Q: The target is LSm5, a plant Sm-like protein, and the binder is a designed miniprotein of 90 residues. What is the target, and where does the binder sit on it?
Target sequence: MAANNPSQLLPSELIDRCIGSKIWVIMKGDKELVGTLRGFDVYVNMVLEDVTEYEITAEGRRITKLDQILLNGNNIAILVPGGSPDPE
Starting binder sequence: DYDVPLILFYNLGDGAKVEVVIRLPRVNEIRLRRFIRAARRVFWPPDDGGDDDDDDEIDEEAFEELKEFLKGNPEALKVLEEFFEEIRRR

The two are predicted to dock like this:
Amino acid sequence: MAANNPSQLLPSELIDRCIGSKIWVIMKGDKELVGTLRGFDVYVNMVLEDVTEYEITAEGRRITKLDQILLNGNNIAILVPGGSPDPE
Amino acid sequence: DYDVPLILFYNLGDGAKVEVVIRLPRVNEIRLRRFIRAARRVFWPPDDGGDDDDDDEIDEEAFEELKEFLKGNPEALKVLEEFFEEIRRR
Repeated sequence: MAANNPSQLLPSELIDRCIGSKIWVIMKGDKELVGTLRGFDVYVNMVLEDVTEYEITAEGRRITKLDQILLNGNNIAILVPGGSPDPE
Repeated sequence: DYDVPLILFYNLGDGAKVEVVIRLPRVNEIRLRRFIRAARRVFWPPDDGGDDDDDDEIDEEAFEELKEFLKGNPEALKVLEEFFEEIRRR
């Protein structure tokens, strides 16, 4: 059967497909994260593992490594499944 | 050439949260990075410590770049247009 929903994917369905895979998270501020998605809730609060955080500061880019974090969904601007964290 | 689905989050003027799936056809890493940078500039402009009203002004170059990326997605273009009008309202 051919695919029947080429552009009807709900946000939660797309995120669910990322569980166990890398996801690139663009935050509302000058922060970006790449990590492995372990779970999320209806508010898109997310548990990430093996996280690399990129923060743009007046002094340049700051990179932080984190083992596991809980992200507040209110701080998320863009989610990109599969993650390509190569900042400029 | 691959399709990249992403989820855009933004707030309406009344505080309502919107989540939109946008599919970017046939992008590479360079074009994807450019889309994301443009989207952040339009929807979540950085706070550079400047004047409090500079956020009312949309980066016209970023806006046009987003429109180019979204030509095949009229629903996403409508989202962009509605957001632009809300920003200009002051």

A: LSm5 belongs to the ring of LSm proteins that binds U6 snRNA in the nucleus. The site has two greasy areas. In the first, the binder's strand 1 pairs with the target strand running through Ala77 and Leu79, and its side chains reach target residues Pro11, Leu14, Ile15, Ile78 and Val80. In the second, the binder's helix 1 covers target residues Trp24 and Ile26, with the acidic Glu32 close by. No one has measured binding here: the structures and the effects of every edit alike are computed by a structure prediction model.

Q: The starting design is the current lead. What does the variant V21L/R33S/I36Y do, with one edit in strand 2 and two in helix 1?

A: It is predicted to diminish binding by a large margin, so the lead is unchanged. In the lead, binder Val21 touches target Leu9, Pro11 and Leu14, and binder Ile36 covers Trp24, Ile26 and Ile78. Binder Arg33 lies on Trp24, forms a salt bridge with Glu32 and hydrogen-bonds to the backbone of Asp86. The variant's pose is too uncertain to read new contacts. Serine cannot replace arginine's charge, which may contribute, but the three edits can't be separated.

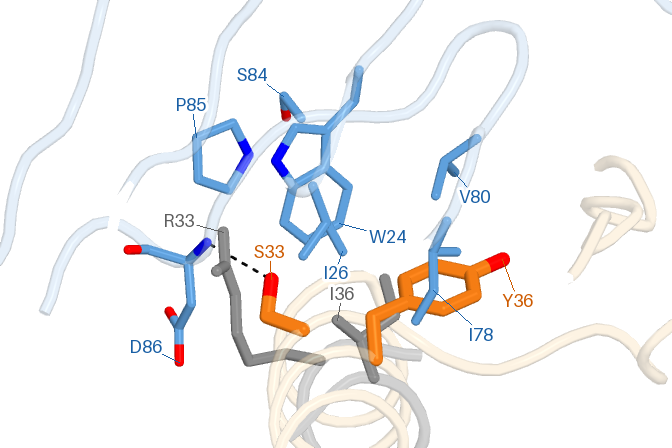
Close-up of I36Y and R33S near target residues Trp24, Ile26, Glu-side neighbours Pro85 and Asp86, with the old side chains gray, the new ones orange and the target's residues blue. The close-ups each come from a single predicted structure, whose polar contacts are dashed; the text counts only contacts that most of the models share.

Q: Next is I7P/F9Y, both in strand 1 of the same lead. How does it fare?

A: This variant is predicted to bind far more weakly, and it is not carried forward. Binder Ile7 nestles among target Pro11, Leu14, Ile15 and Leu79, while Phe9 covers Val44, Ile76, Ala77 and Leu79. The backbones of both also hydrogen-bond to the target strand, at Leu79 and Ala77. The new arrangement isn't predicted with confidence. Proline is a poor fit for a paired strand, a likely problem at position 7, though the tyrosine's share is unknown.

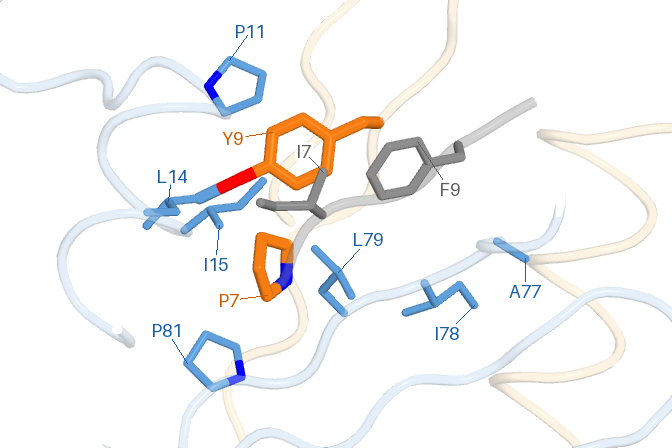
Close-up of I7P and F9Y near target residues Pro11, Leu14, Ile15, Ala77 and Leu79.

Q: What if only Arg33 in helix 1 changes, as R33Q?

A: Binding is predicted to weaken, and the lead stays as it was. Gln33 still lies against target Trp24, but the salt bridge with Glu32 and the hydrogen bond to the backbone of Asp86 are gone. Binder Glu29 picks up a contact with target Pro87, which evidently does not compensate. Since this edit stands alone, the loss belongs to it. The probable reason is charge: glutamine is polar but neutral, so it can't pair with the acidic Glu32 as arginine does.

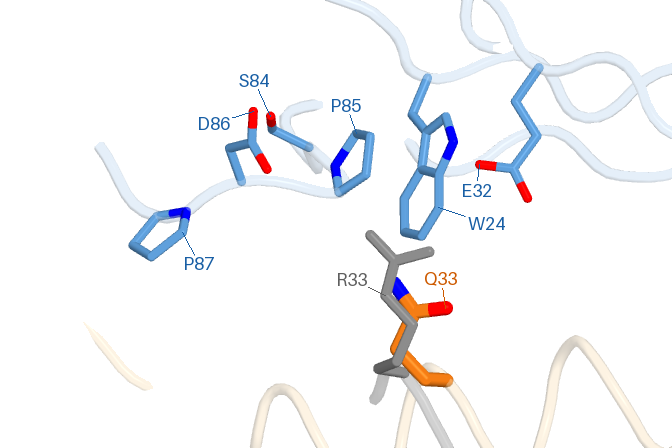
Close-up of R33Q near target residues Trp24, Glu32 and Asp86.

Q: And I7L/K17A/R33N, which touches strand 1, strand 2 and helix 1?

A: It too is predicted to bind more weakly, leaving the lead in place. Leu7 keeps its backbone hydrogen bond with target Leu79 and its contacts with Pro11, Ile15 and Leu79, but loses Leu14. Lys17 only grazed the target at Tyr43, Gly73 and Asn74, and Ala17 has no lasting contact. Asn33 leaves Trp24 and Glu32 and rests on Pro85 instead. The lost charge at position 33 may account for part of the drop, but the variant can't apportion it.

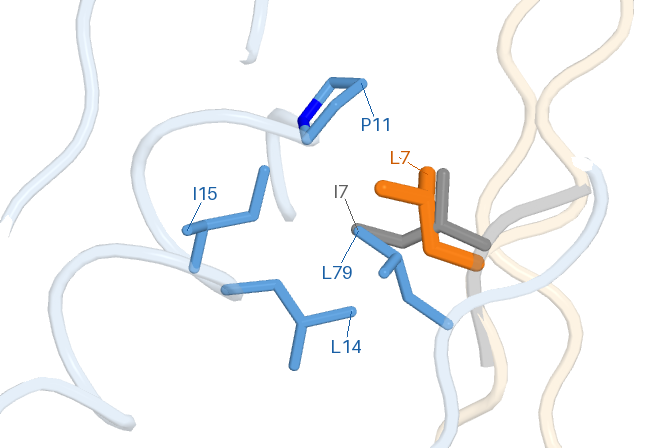
Close-up of I7L near target residues Pro11, Leu14, Ile15 and Leu79.

Q: Strand 1 alone is changed in I7L/L8W/F9N. What is the prediction?

A: A severe loss: the variant is predicted to diminish binding strongly, and none of its edits is kept. In the lead, Ile7 and Phe9 fill greasy spots and Leu8 rests on target Ile78. No trustworthy pose emerges for the replacements. Polar Asn9 seems ill suited to the surroundings of Val44, Ile76 and Leu79, yet the bulky Trp8 or Leu7 could be just as responsible.

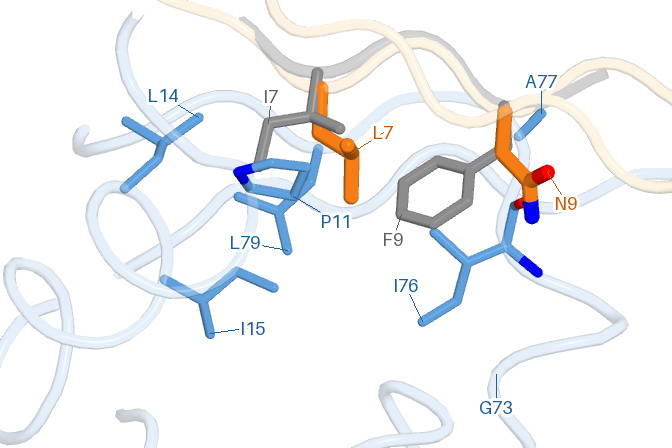
Close-up of I7L and F9N near target residues Leu14, Ile15, Ile76, Ala77 and Leu79.

Q: How about L6F/I7L/E29A, two neighbours in strand 1 and one residue in helix 1?

A: The variant is predicted to bind much more weakly, so the lead holds. Binder Leu6 covers target Ile78 and Val80, next to Ile7 in its own greasy contacts, whereas Glu29 makes only slight contact with Ser84. The model does not settle on a reliable position for the new side chains. Phenylalanine's larger size may be hard to accommodate at position 6, but with three edits together that remains a guess.

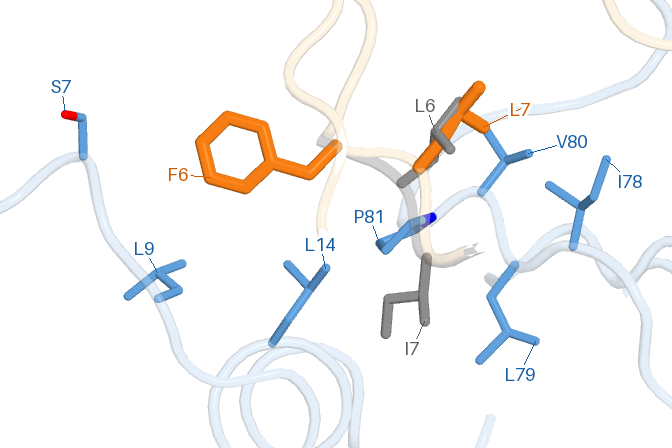
Close-up of L6F and I7L near target residues Leu14, Ile78, Leu79 and Val80.

Q: Consider L8I/F9W/E19R, with two edits in strand 1 and one in strand 2.

A: Binding is predicted to diminish, and the lead is retained. Leu8 sits on target Ile78, Phe9 spans Val44, Ile76, Ala77 and Leu79, and Glu19 lies against Pro11. With no dependable pose for the variant, the contacts don't explain the result. Tryptophan is larger than phenylalanine and might crowd position 9, though the reversed charge at position 19 changes at the same time.

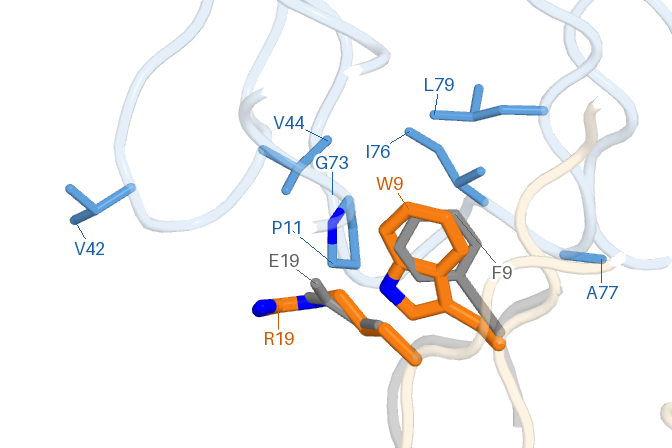
Close-up of F9W and E19R near target residues Pro11, Val44, Ile76 and Leu79.

Q: What does L6F do by itself?

A: Alone, it is predicted to weaken binding greatly, and leucine stays at position 6. That leucine's contacts are target Ile78 and Val80; the phenylalanine's cannot be read with confidence. Both side chains are greasy, so the difference probably lies in size and shape, with the aromatic ring a poor substitute for leucine here.

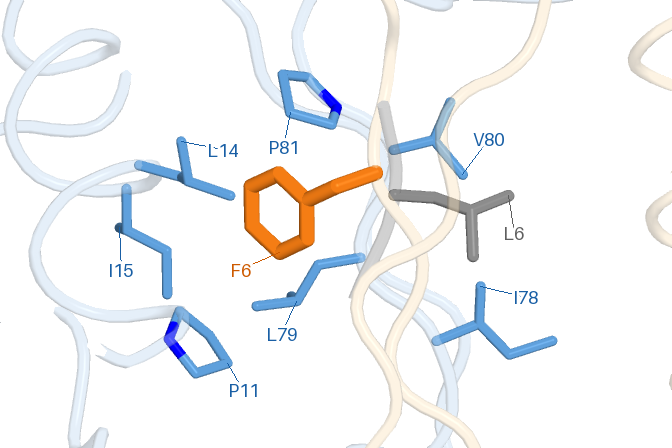
Close-up of L6F near target residues Leu14, Ile78, Leu79 and Val80.

Q: Now Y2R/P5I/R40K: a loop residue, the start of strand 1 and a helix 1 residue.

A: This one is predicted to bind more tightly and becomes the current lead. Arg2 gains only faint contact with target Gly82, Gly83 and Ser84, where Tyr2 had none. Ile5 rests on Leu14, as Pro5 did. Lys40 stays on Ile26 and hydrogen-bonds to the backbones of Met27 and Gly29, giving up arginine's salt bridges with Asp30 and Glu32. Elsewhere, binder Asn11 gains a hydrogen bond to the backbone of Asn74, while Ile7 and Phe9 each lose a contact. Isoleucine suits a strand better than proline, which may help, but the gain belongs to the set.

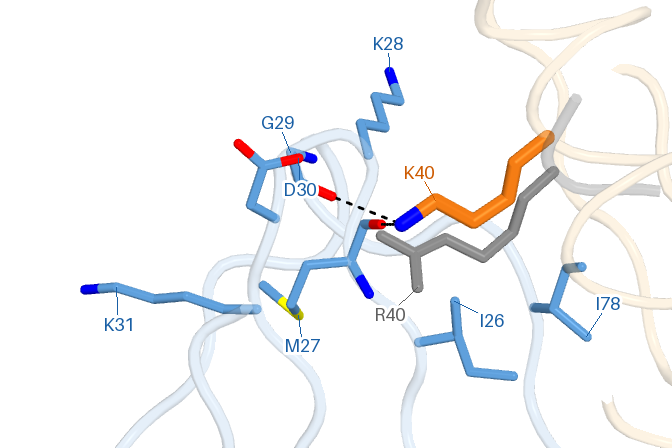
Close-up of R40K near target residues Ile26, Met27, Gly29 and Asp30.

Q: On that new lead, what happens with F9M/N11H, both in strand 1?

A: The pair is predicted to boost binding, and both edits are carried forward. Met9 keeps target Val44 and Ile76 and the backbone hydrogen bond with Ala77, but lets go of Leu79, which Ile7 now touches. His11 lies against Asn74 and hydrogen-bonds to the backbone of Gly73, where Asn11 bonded to that of Asn74. Methionine is greasy and flexible, so it may settle well among these residues; how much each edit contributes is unresolved.

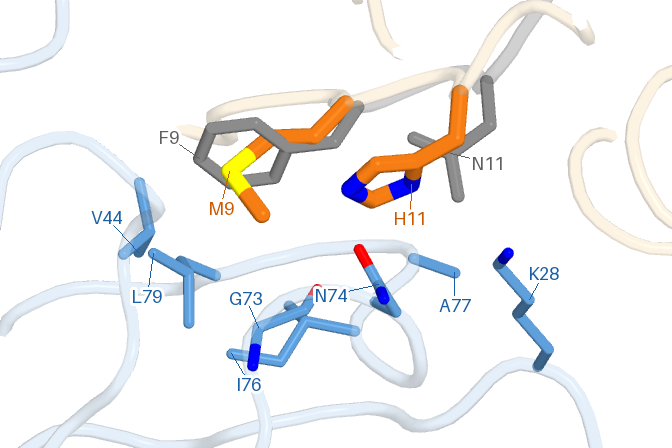
Close-up of F9M and N11H near target residues Val44, Gly73, Asn74 and Ile76.

Q: Then L6T/I30N/K40I, one edit in strand 1 and two in helix 1?

A: A large drop is predicted, and the lead is unchanged. The whole pose shifts. Thr6 only brushes target Leu14, Leu79, Val80 and Pro81, while Ile40 touches Ile26 and Ile78 but loses lysine's hydrogen bonds to the backbones of Met27 and Gly29. Position 30 has no lasting target contact either way. Leu8 moves onto Pro11, Leu14 and Ile15, as Ile5 and Ile7 give up contacts there. Threonine is smaller and more polar than leucine, a plausible weakness on this greasy strand, but the cause can't be pinned on one edit.

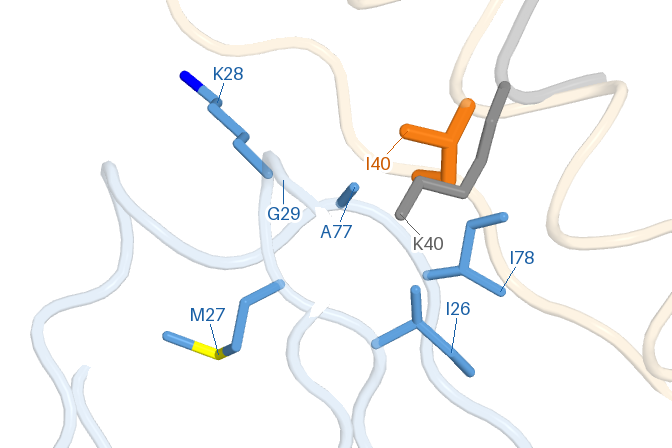
Close-up of K40I near target residues Ile26, Met27, Gly29 and Ile78.

Q: K78R lies in helix 3. What does this single edit do?

A: It is predicted to bind more tightly, and Arg78 joins the lead. Neither lysine nor arginine has a steady contact with the target at this position, and both are positively charged. The contacts therefore offer no explanation for the gain.

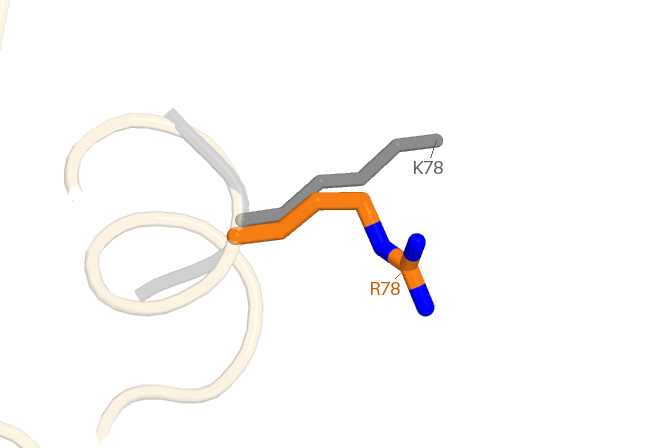
Close-up of K78R in the binder's helix 3, with no target residue near enough to be drawn.

Q: L12F/V20A/F63Y changes strand 1, strand 2 and helix 2. Does it matter?

A: Yes, it is predicted to boost binding, and all three edits enter the lead. None of these positions steadily touches the target before or after. The one listed change at the interface is a loss: binder Lys17 no longer hydrogen-bonds to the backbone of Val42. The improvement may come from within the binder, but the contacts don't show how.

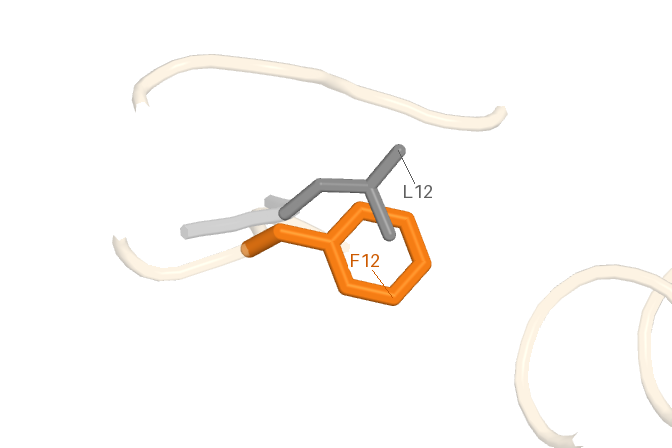
Close-up of L12F in the binder's strand 1, with no target residue near enough to be drawn.

Q: What follows from I7E, a lone edit in the middle of strand 1?

A: Binding is predicted to fall sharply, and isoleucine is kept. Glu7 retains the backbone hydrogen bond with target Leu79, so strand pairing at this point survives. Its side chain, however, touches Pro11 rather than Leu14, Ile15 and Leu79. Nearby, Ile5 loses Pro81 and Val21 loses Leu14. The likely reason is that a negative charge is unwelcome in such a greasy setting.

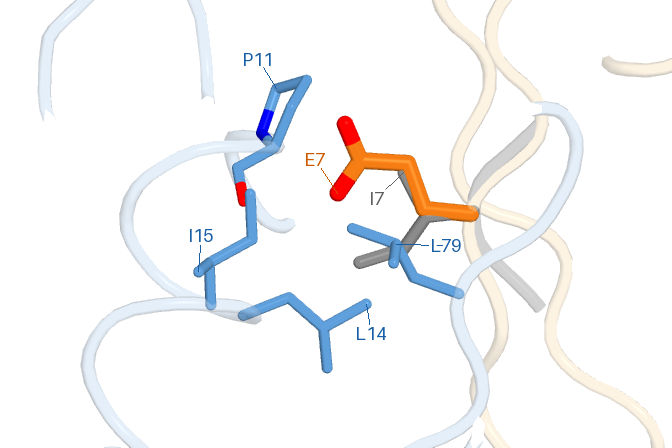
Close-up of I7E near target residues Pro11, Leu14, Ile15 and Leu79.

Q: And L8V/R33I/K40R, spanning strand 1 and helix 1?

A: The prediction is much weaker binding, so the lead stands. Val8 still rests on target Ile78. Arg40 keeps lysine's contacts and adds a salt bridge with Glu32 and a hydrogen bond to the backbone of Lys31, while His11 gains one to the backbone of Ile76. Ile33, though, barely meets Trp24 and has no charge to offer Glu32. That loss is a reasonable suspect, as the gains at position 40 do not rescue the variant, but the edits are not separated.

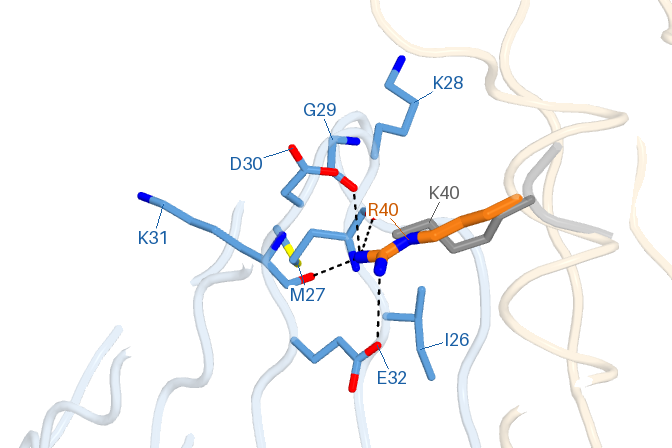
Close-up of K40R near target residues Ile26, Met27, Gly29, Lys31 and Glu32.

Q: What about E19Y/V21L/K40Q, with two edits in strand 2 and one in helix 1?

A: It is predicted to bind more weakly, and the lead is kept. Tyr19 stays on target Pro11, as Glu19 was. Leu21 trades Leu14 for Leu9 while holding Pro11. Gln40 merely grazes Ile26 and loses the hydrogen bonds to the backbones of Met27 and Gly29; Ile5 also loses Pro81. Neutral glutamine looks like a weaker anchor than lysine here, though the strand 2 edits may share the blame.

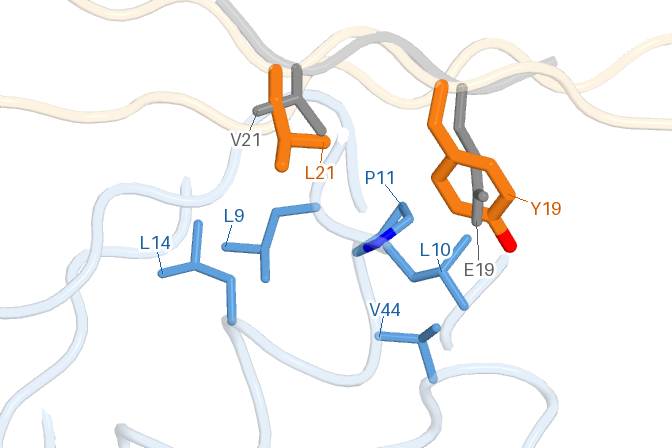
Close-up of V21L and E19Y near target residues Leu9, Pro11 and Leu14.

Q: Which design is best overall, then?

A: The best is the lead that contains Y2R/P5I/F9M/N11H/L12F/V20A/R40K/F63Y/K78R. It is predicted to bind far more tightly than the starting design, with a confidently modelled interface.
Final binder sequence: DRDVILILMYHFGDGAKVEAVIRLPRVNEIRLRRFIRAAKRVFWPPDDGGDDDDDDEIDEEAYEELKEFLKGNPEALRVLEEFFEEIRRR

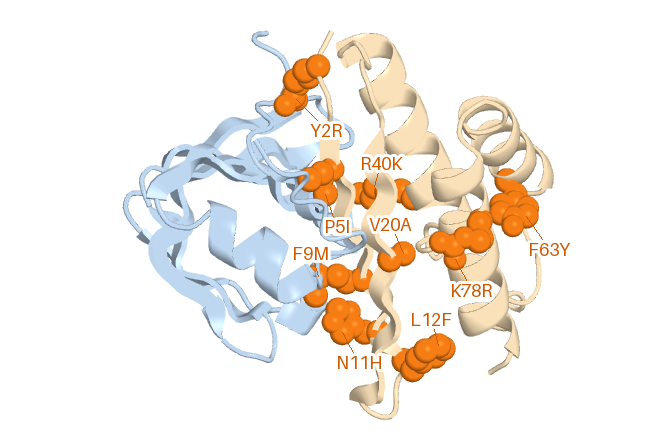
The whole final complex, with the target in pale blue, the binder in pale orange and the side chains that differ from the start as orange spheres.

Q: What does this target want from a binder?

A: The predictions favor a greasy strand 1 paired with the target strand through Ala77 and Leu79. Position 6 wants leucine for Ile78 and Val80; phenylalanine alone is predicted to be costly. Position 7 wants isoleucine among Leu14, Ile15 and Leu79, and a charge there is to be avoided. Leucine and proline at 7 appear only in weaker combinations, so their own effects are uncertain. Leucine at 8 is the safe choice, but its replacements were never tested alone. Methionine at 9 and histidine at 11 are favored as a pair, and isoleucine at 5 as part of a set.

In helix 1, arginine at 33 suits Trp24 and Glu32: glutamine alone is predicted to weaken binding, and no variant that replaces this arginine improves on its lead. Isoleucine at 36 covers Trp24 and Ile26, though its only replacement came in a group. At 40, a positively charged side chain that reaches the backbones of Met27 and Gly29 looks useful. Lysine is in the best design, but it was never compared with arginine in isolation. In strand 2, keeping Glu19 and Val21 against Pro11 is the cautious course, since their replacements appear only in weaker combinations.

Finally, contacts are not the whole story. K78R is predicted to help without touching the target, so positions away from the interface deserve testing too, preferably one at a time.